# Mutating a nanobody against the flagellar chaperone FliS

The target, the bacterial flagellar secretion chaperone FliS: MALLNNPYNSYKSNKVITANRVDLVVMLYDAAIKFIKEFKICLIENKFQERSKYLDDSLAIIHELKMSINPSYNKKLAGNLISIYNYVSTELTNANINNDPQNLDVLVQVLDEVRIGWVEAGKIEKGKLRKDYVVR

The starting nanobody: DVQLVESGGGLVQPGGSLRLSCAASGDISKILLTGWYRQAPGKQRELVATILRFGPTNYADSVKGRFTISRDNAKNTVYLQMNSLRPEDTAVYYCNAARLLIDGSVYHYWGQGTLVTVSS

Predicted starting complex, target first:
Amino acid sequence: MALLNNPYNSYKSNKVITANRVDLVVMLYDAAIKFIKEFKICLIENKFQERSKYLDDSLAIIHELKMSINPSYNKKLAGNLISIYNYVSTELTNANINNDPQNLDVLVQVLDEVRIGWVEAGKIEKGKLRKDYVVR
Amino acid sequence: DVQLVESGGGLVQPGGSLRLSCAASGDISKILLTGWYRQAPGKQRELVATILRFGPTNYADSVKGRFTISRDNAKNTVYLQMNSLRPEDTAVYYCNAARLLIDGSVYHYWGQGTLVTVSS
Repeated sequence: MALLNNPYNSYKSNKVITANRVDLVVMLYDAAIKFIKEFKICLIENKFQERSKYLDDSLAIIHELKMSINPSYNKKLAGNLISIYNYVSTELTNANINNDPQNLDVLVQVLDEVRIGWVEAGKIEKGKLRKDYVVR
Repeated sequence: DVQLVESGGGLVQPGGSLRLSCAASGDISKILLTGWYRQAPGKQRELVATILRFGPTNYADSVKGRFTISRDNAKNTVYLQMNSLRPEDTAVYYCNAARLLIDGSVYHYWGQGTLVTVSS
């Protein structure tokens, strides 16, 4: 498990700063948003091979996010996230089946709003580690 | 379990190029992020580049435009193409792979490293 570089302090931080859970989740959201946007473009422009690739990659990322949920931690949050991921997966599939990009911008907006929440959670976690060492 | 083996390091003159390889073996199906880190003598290990399983890449500002990370899925190998090398790129380069565990924590696998020396 990686430790944050600077928050512990320099003499204790010979450890590498690597991606934590929030970092990975945010990277997955960024990738999903990017691929949904590319899927939309390919759907409008009838680029069938690229369209299928971006759809498949988007769905795989949403599946990974769904499988990463730990319901023991917060059942209400877990339920809300599962509902969002199921909604996104369903609408992606419907857009492809119906050749209809109409709702894809809403999916991007929904994912970006949740992503902002993860980014804020990541800042709070890193701030708590720094405060723990400074206050002492 | 996952094993990472780096190769491709060596001595090169400033302005030269090297390509590093990170071959992954074992239970690699759950690796989400692979990357390169480097550690110069007396310094902390720092991020160089990452590649997400789904394709997106990120780079440290110090290597943007000079280094390219890529993946060959058939060989389970991640590459770091290093161009326009500078003396400050001298370091041991480590491959890292990350996965999410069931408890929500992140596990990182490390290779043993490969030495890159950029010297005139």

The site combined a hydrophobic helical surface on FliS (L24, M27, L28, F35, A60, I61), charged neighbours such as R21 and E64, and a loop around T18. The nanobody's CDR1 and CDR2 lay on the helices, while CDR3 reached from L24 to that loop. Residues are numbered sequentially along each chain, not by an antibody scheme.

All structures and binding outcomes here were computed, not measured. Each design was compared with the baseline, the best design up to that point. Mutations always refer to the nanobody.

## Design 1: L32F/L33Y/N96H

In CDR1, L32 had packed against target E64 and L33 against L24 and M27, while N96 in CDR3 only grazed T18. Introduced into this binder, the mutations were a large setback for predicted binding. No reliable pose emerged. Two aromatic rings may have crowded spaces that had held leucines.

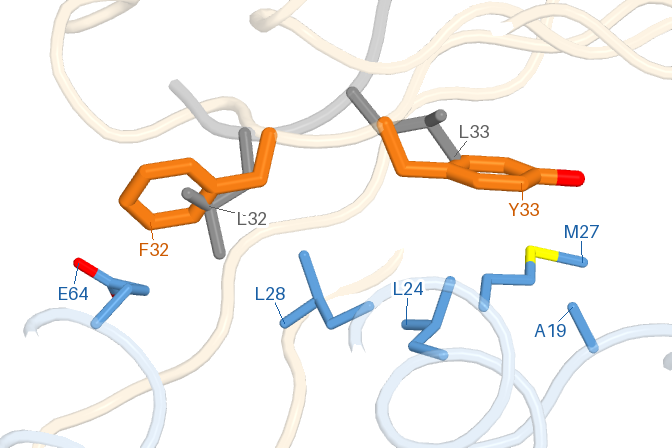
L32F and L33Y near target L24, M27 and E64, with old side chains gray, new ones orange and target residues blue. Dashes in these pictures mark polar contacts in a single prediction; the text follows the consensus of the predictions, so the two can differ.

## Design 2: F54L/D103G/G104L

F54 in CDR2 had rested on target L28, F35, A60 and I61. D103 had brushed N70, and the backbone of G104 had hydrogen-bonded to R21. Relative to the baseline, the variant sharply reduced predicted binding. Its placement was uncertain, but leucine plausibly covered less of the hydrophobic patch than a ring, and moving the glycine may have reshaped CDR3.

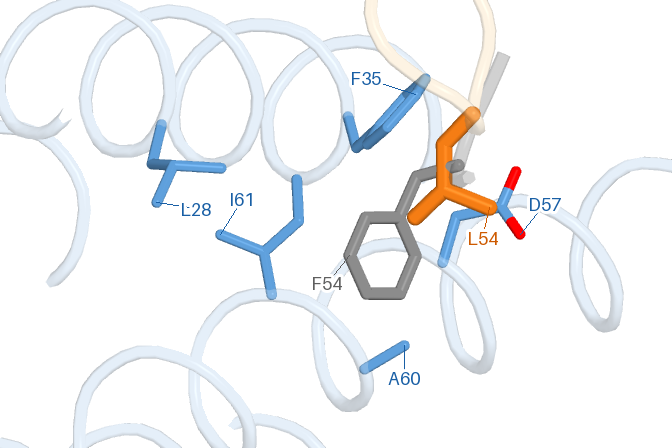
F54L beside target L28, F35, A60 and I61.

## Design 3: L32A/L33I/L52I/S105A

The three leucines had together covered target E64, L24, M27 and L28; S105 had no lasting contact. This variant was predicted to bind much less strongly, and no clear complex formed. Isoleucine is as hydrophobic as leucine but branches nearer the backbone, so shape may have mattered, as may the bulk lost at position 32.

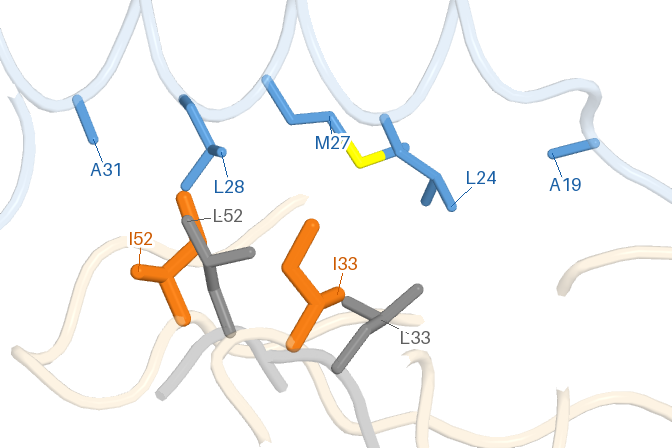
L52I and L33I near target L24, M27 and L28.

## Design 4: K30S/P56L/R99E/S105Y

Of these residues, only P56 had steadily touched the target, at F35. With the mutations made, predicted binding went far down. No dependable pose was available to explain why. Losing proline's rigidity or two positive charges could have altered the loops.

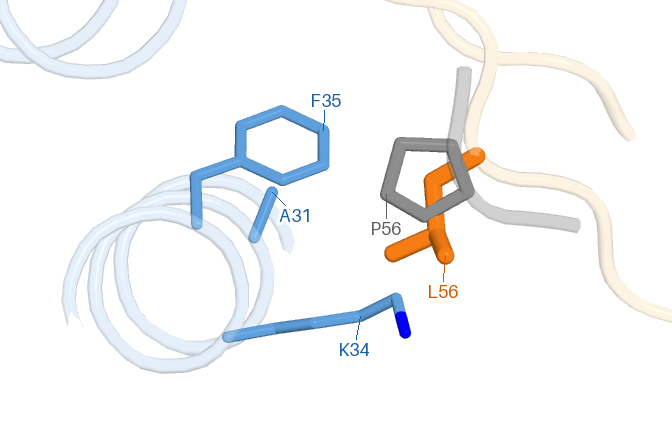
P56L beside target A31, K34 and F35.

## Design 5: L33F/L52M/F54V/D103E

L33, L52 and F54 had covered the target's hydrophobic surface from L24 to I61, with D103 at the edge near N70. The variant's predicted grip was much looser than before, and its pose was unresolved. All three central replacements were hydrophobic, suggesting that hydrophobicity alone was not enough.

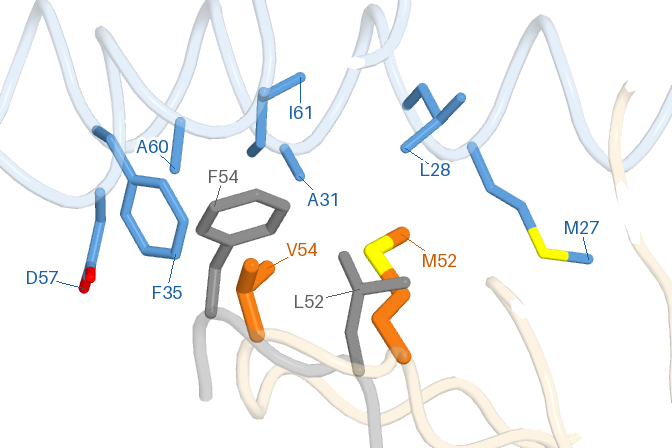
F54V and L52M near target M27, L28, F35 and I61.

## Design 6: L33V/R53H/G104N/V106A

R53 had formed a salt bridge with target E64, and G104 a backbone hydrogen bond with R21. L33 had packed on L24 and M27, and V106 on N20, R21 and L24. Carrying these mutations, the binder was expected to attach far less firmly. It found no convincing position. Mostly uncharged histidine is a poor substitute in a salt bridge, and two smaller side chains may have left L24 exposed.

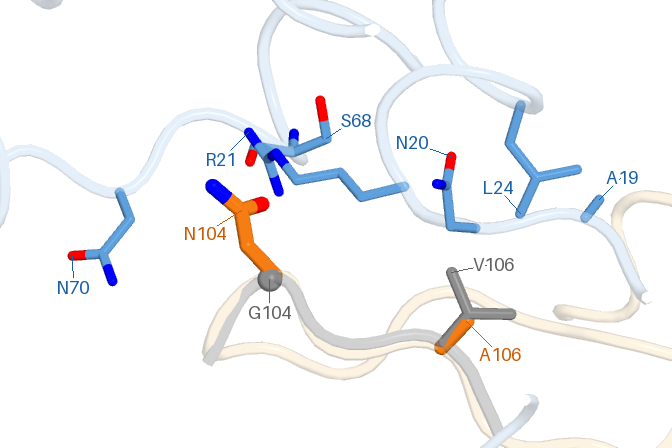
V106A and G104N, laid onto the baseline pose, near target N20, R21, L24 and N70.

## Design 7: L52G/F54N/L100G

L52 had contacted target M27 and L28, F54 the patch around I61, and L100 both R21 and L24. The combination was a severe setback for modelled binding and gave no trustworthy pose. Two glycines and an asparagine probably removed too much nonpolar surface at once, and may have loosened the loops.

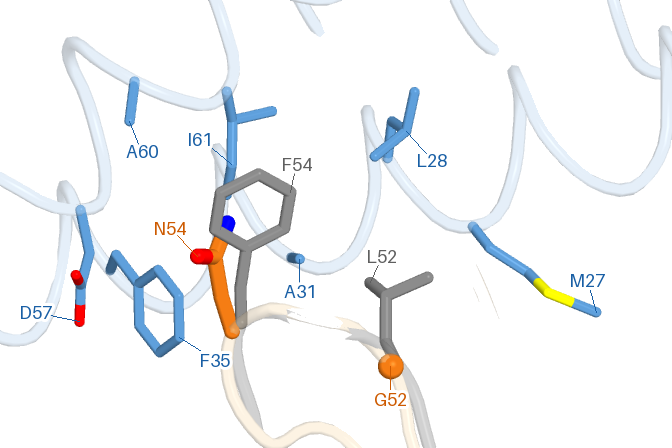
F54N and L52G, laid onto the baseline pose, near target M27, L28, F35 and I61.

## Design 8: L32Q/L33E/F54H/H108L

L32, L33 and F54 had packed on the target helices, while H108 had hydrogen-bonded to T18 and the backbone of A19. The effect on predicted binding was a steep reduction, with no settled pose. Burying a glutamate against L24 and M27 would be costly, and a leucine side chain cannot make histidine's hydrogen bonds.

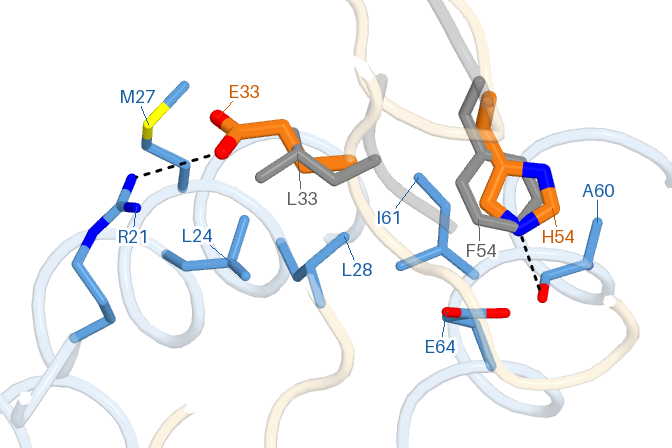
F54H and L33E near target L24, M27, L28 and I61.

## Design 9: R53K/F54Y/L100F/V106F

R53 had paired with target E64, F54 had covered the patch around I61, and L100 and V106 had shared R21 and L24. The variant was predicted to bind far less strongly and could not be placed reliably. Each mutation kept its chemical class, but two new CDR3 rings may have competed for space, and lysine has a shorter reach than arginine.

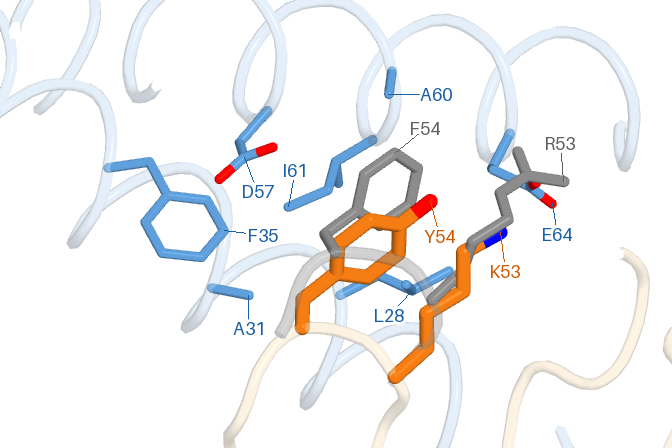
F54Y and R53K near target L28, F35, I61 and E64.

## Design 10: L52T/F54R/S105F

L52 and F54 had met at target L28, also touching M27 and F35 respectively; S105 had no steady partner. With these mutations, computed binding fell steeply and the pose became indefinite. A polar threonine and a charged arginine probably suited the hydrophobic surface poorly.

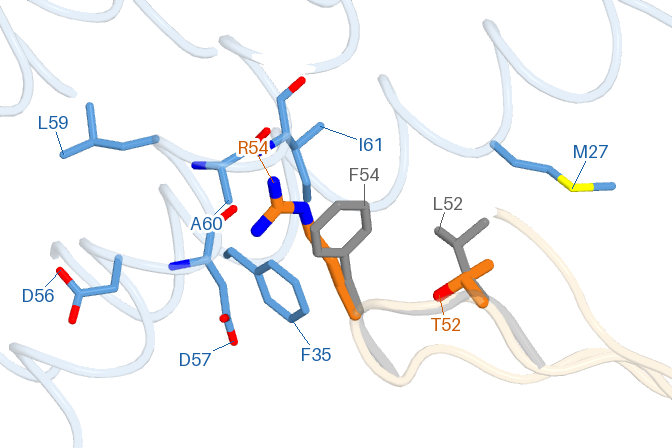
F54R and L52T, laid onto the baseline pose, near target M27, F35, D57 and I61.

## Design 11: F54L/G104K/H108F

These residues had held three separate places on the target: the patch around I61, R21, and the loop at T18 and A19. The modelled grip was far looser than the baseline's, without a credible pose. Lysine may have been repelled by R21, and phenylalanine offered no side-chain hydrogen bonds. F54L recurred from design 2, again confounded by other mutations.

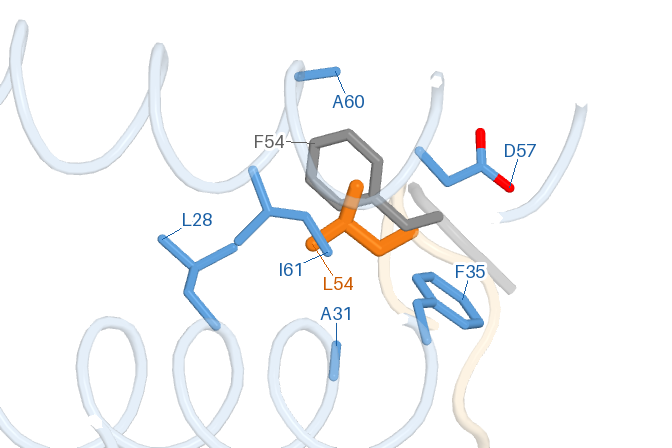
F54L, laid onto the baseline pose, near target L28, F35, A60 and I61.

## Design 12: R53D/L100I/D103I

R53 had bridged to target E64, L100 had packed on R21 and L24, and D103 had grazed N70. So mutated, the binder was expected to attach much less firmly. Its position was uncertain, though turning a salt bridge into a pair of negative charges was a likely contributor.

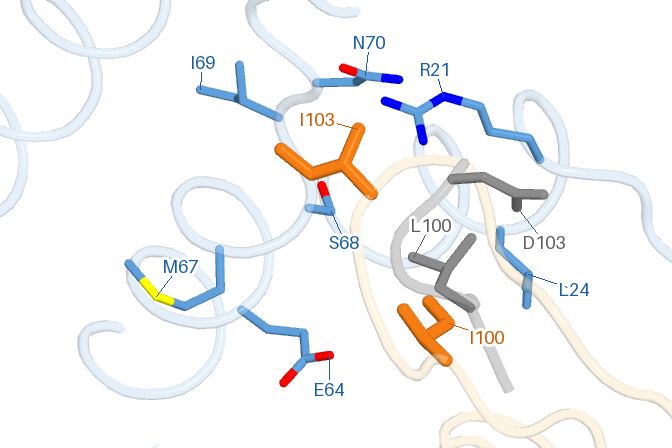
L100I and D103I, laid onto the baseline pose, near target R21, L24 and N70.

## Design 13: L100D/D103N/Y107E

In CDR3, L100 had lain against target R21 and L24, D103 had skimmed N70, and Y107 had no regular contact. Together, the mutations were an improvement for predicted binding, and this design became the baseline.

The contacts did not explain the gain. D100 sat near the like charge of target E64, N103 only brushed M67 and N70, and E107 found no steady partner. Elsewhere, L32 took over packing on target L28 from L52, and framework residues Y37 and R45 lost V16. The nanobody may have settled slightly differently.

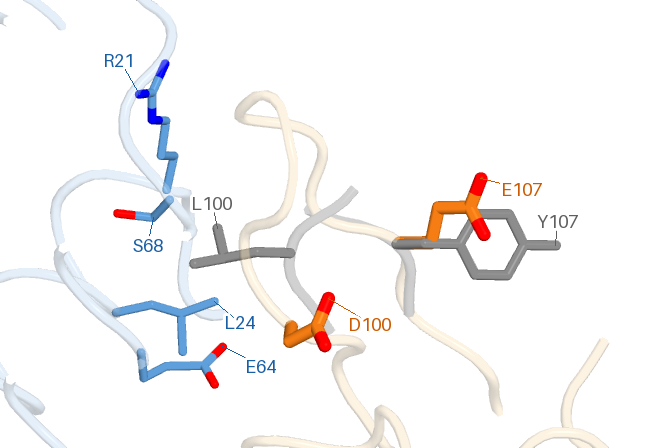
L100D and Y107E with target R21, L24, E64 and S68.

## Design 14: P56L/L101P/N103D

In the new baseline, P56 had packed on target A31 and F35, L101 had packed on L24 and S68, and N103 had lightly touched M67 and N70. The variant reduced predicted binding, so its mutations were not kept.

L56 shifted to D30 and A31, P101 merely grazed R21, and D103 had no lasting contact. Gains by L52 on L28, V106 on N20 and H108 on T18 did not compensate. Losing L101's packing was a plausible cause, especially as proline also restricts the backbone.

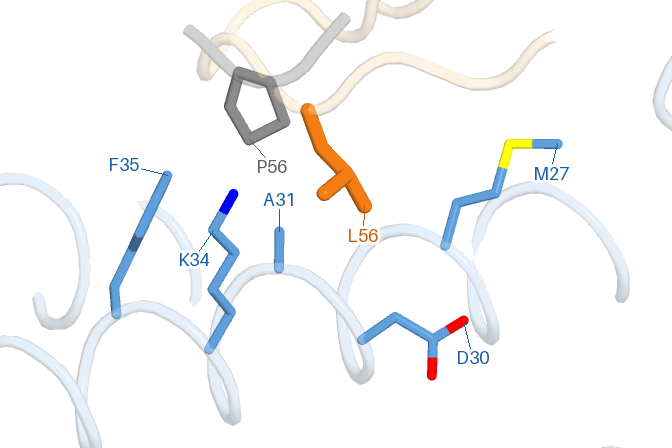
P56L near target D30, A31, K34 and F35.

## Design 15: F54Y/P56F/I102S/G104N

F54 had packed on target L28, A60 and I61, and P56 on A31 and F35. I102 had barely reached M67, and G104 had skirted R21 and S68. This variant was predicted to bind more strongly and became the baseline.

Y54 kept the ring's contacts, added F35 and hydrogen-bonded to E64, plausibly suiting a hydrophobic patch with an acidic rim. F56 spread over D30, A31 and K34. S102 had no steady contact, and N104 only brushed R21 and N70. The backbones of L101 and N103 gained hydrogen bonds to R21, and L52 regained L28, while L32 left E64.

No single mutation could be credited. F54Y and G104N had also appeared in designs 9 and 6, so those losses probably reflected the surrounding sequence.

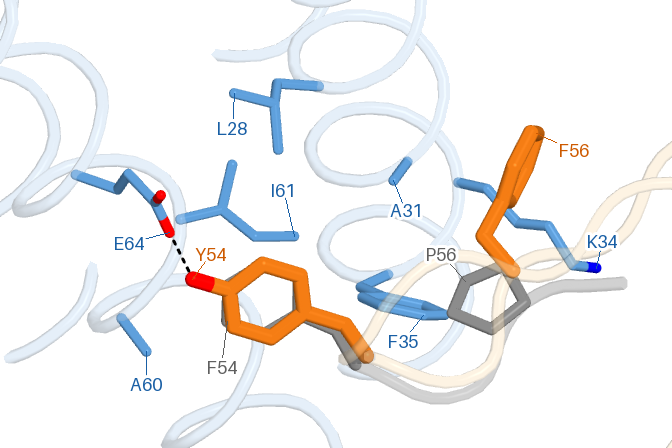
F54Y and P56F near target A31, K34, F35, I61 and E64.

## The final design

Design 15 was the best overall, with a confidently modelled interface and better predicted binding than the start. It carried F54Y/P56F/L100D/I102S/D103N/G104N/Y107E.

Its sequence: DVQLVESGGGLVQPGGSLRLSCAASGDISKILLTGWYRQAPGKQRELVATILRYGFTNYADSVKGRFTISRDNAKNTVYLQMNSLRPEDTAVYYCNAARDLSNNSVEHYWGQGTLVTVSS

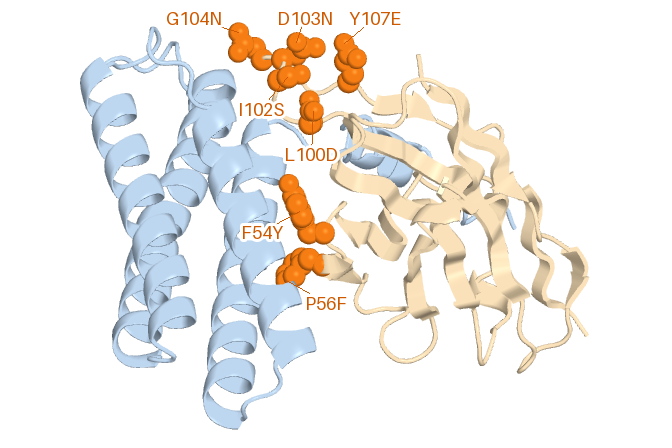
The final complex, with FliS pale blue, the nanobody pale orange and side chains that differ from the start as orange spheres.

## What FliS wants from a binder

The predictions favored hydrophobic cover for target L24, M27 and L28, supplied by leucines at nanobody positions 32, 33, 52 and 101 and valine at 106. They favored an aromatic ring at 54 against F35, A60 and I61, with tyrosine also reaching E64, and accommodated phenylalanine at 56. The polar anchors were R53 paired with target E64, CDR3 backbone hydrogen bonds to R21, and H108 at T18 and A19.

Because mutations always came in groups, the cautions are inferences. The predictions argued against resizing the central leucines, placing small or charged residues on the hydrophobic surface, replacing R53 or H108, or putting proline at 101. They left more room for polar side chains at 100, 102 to 104 and 107.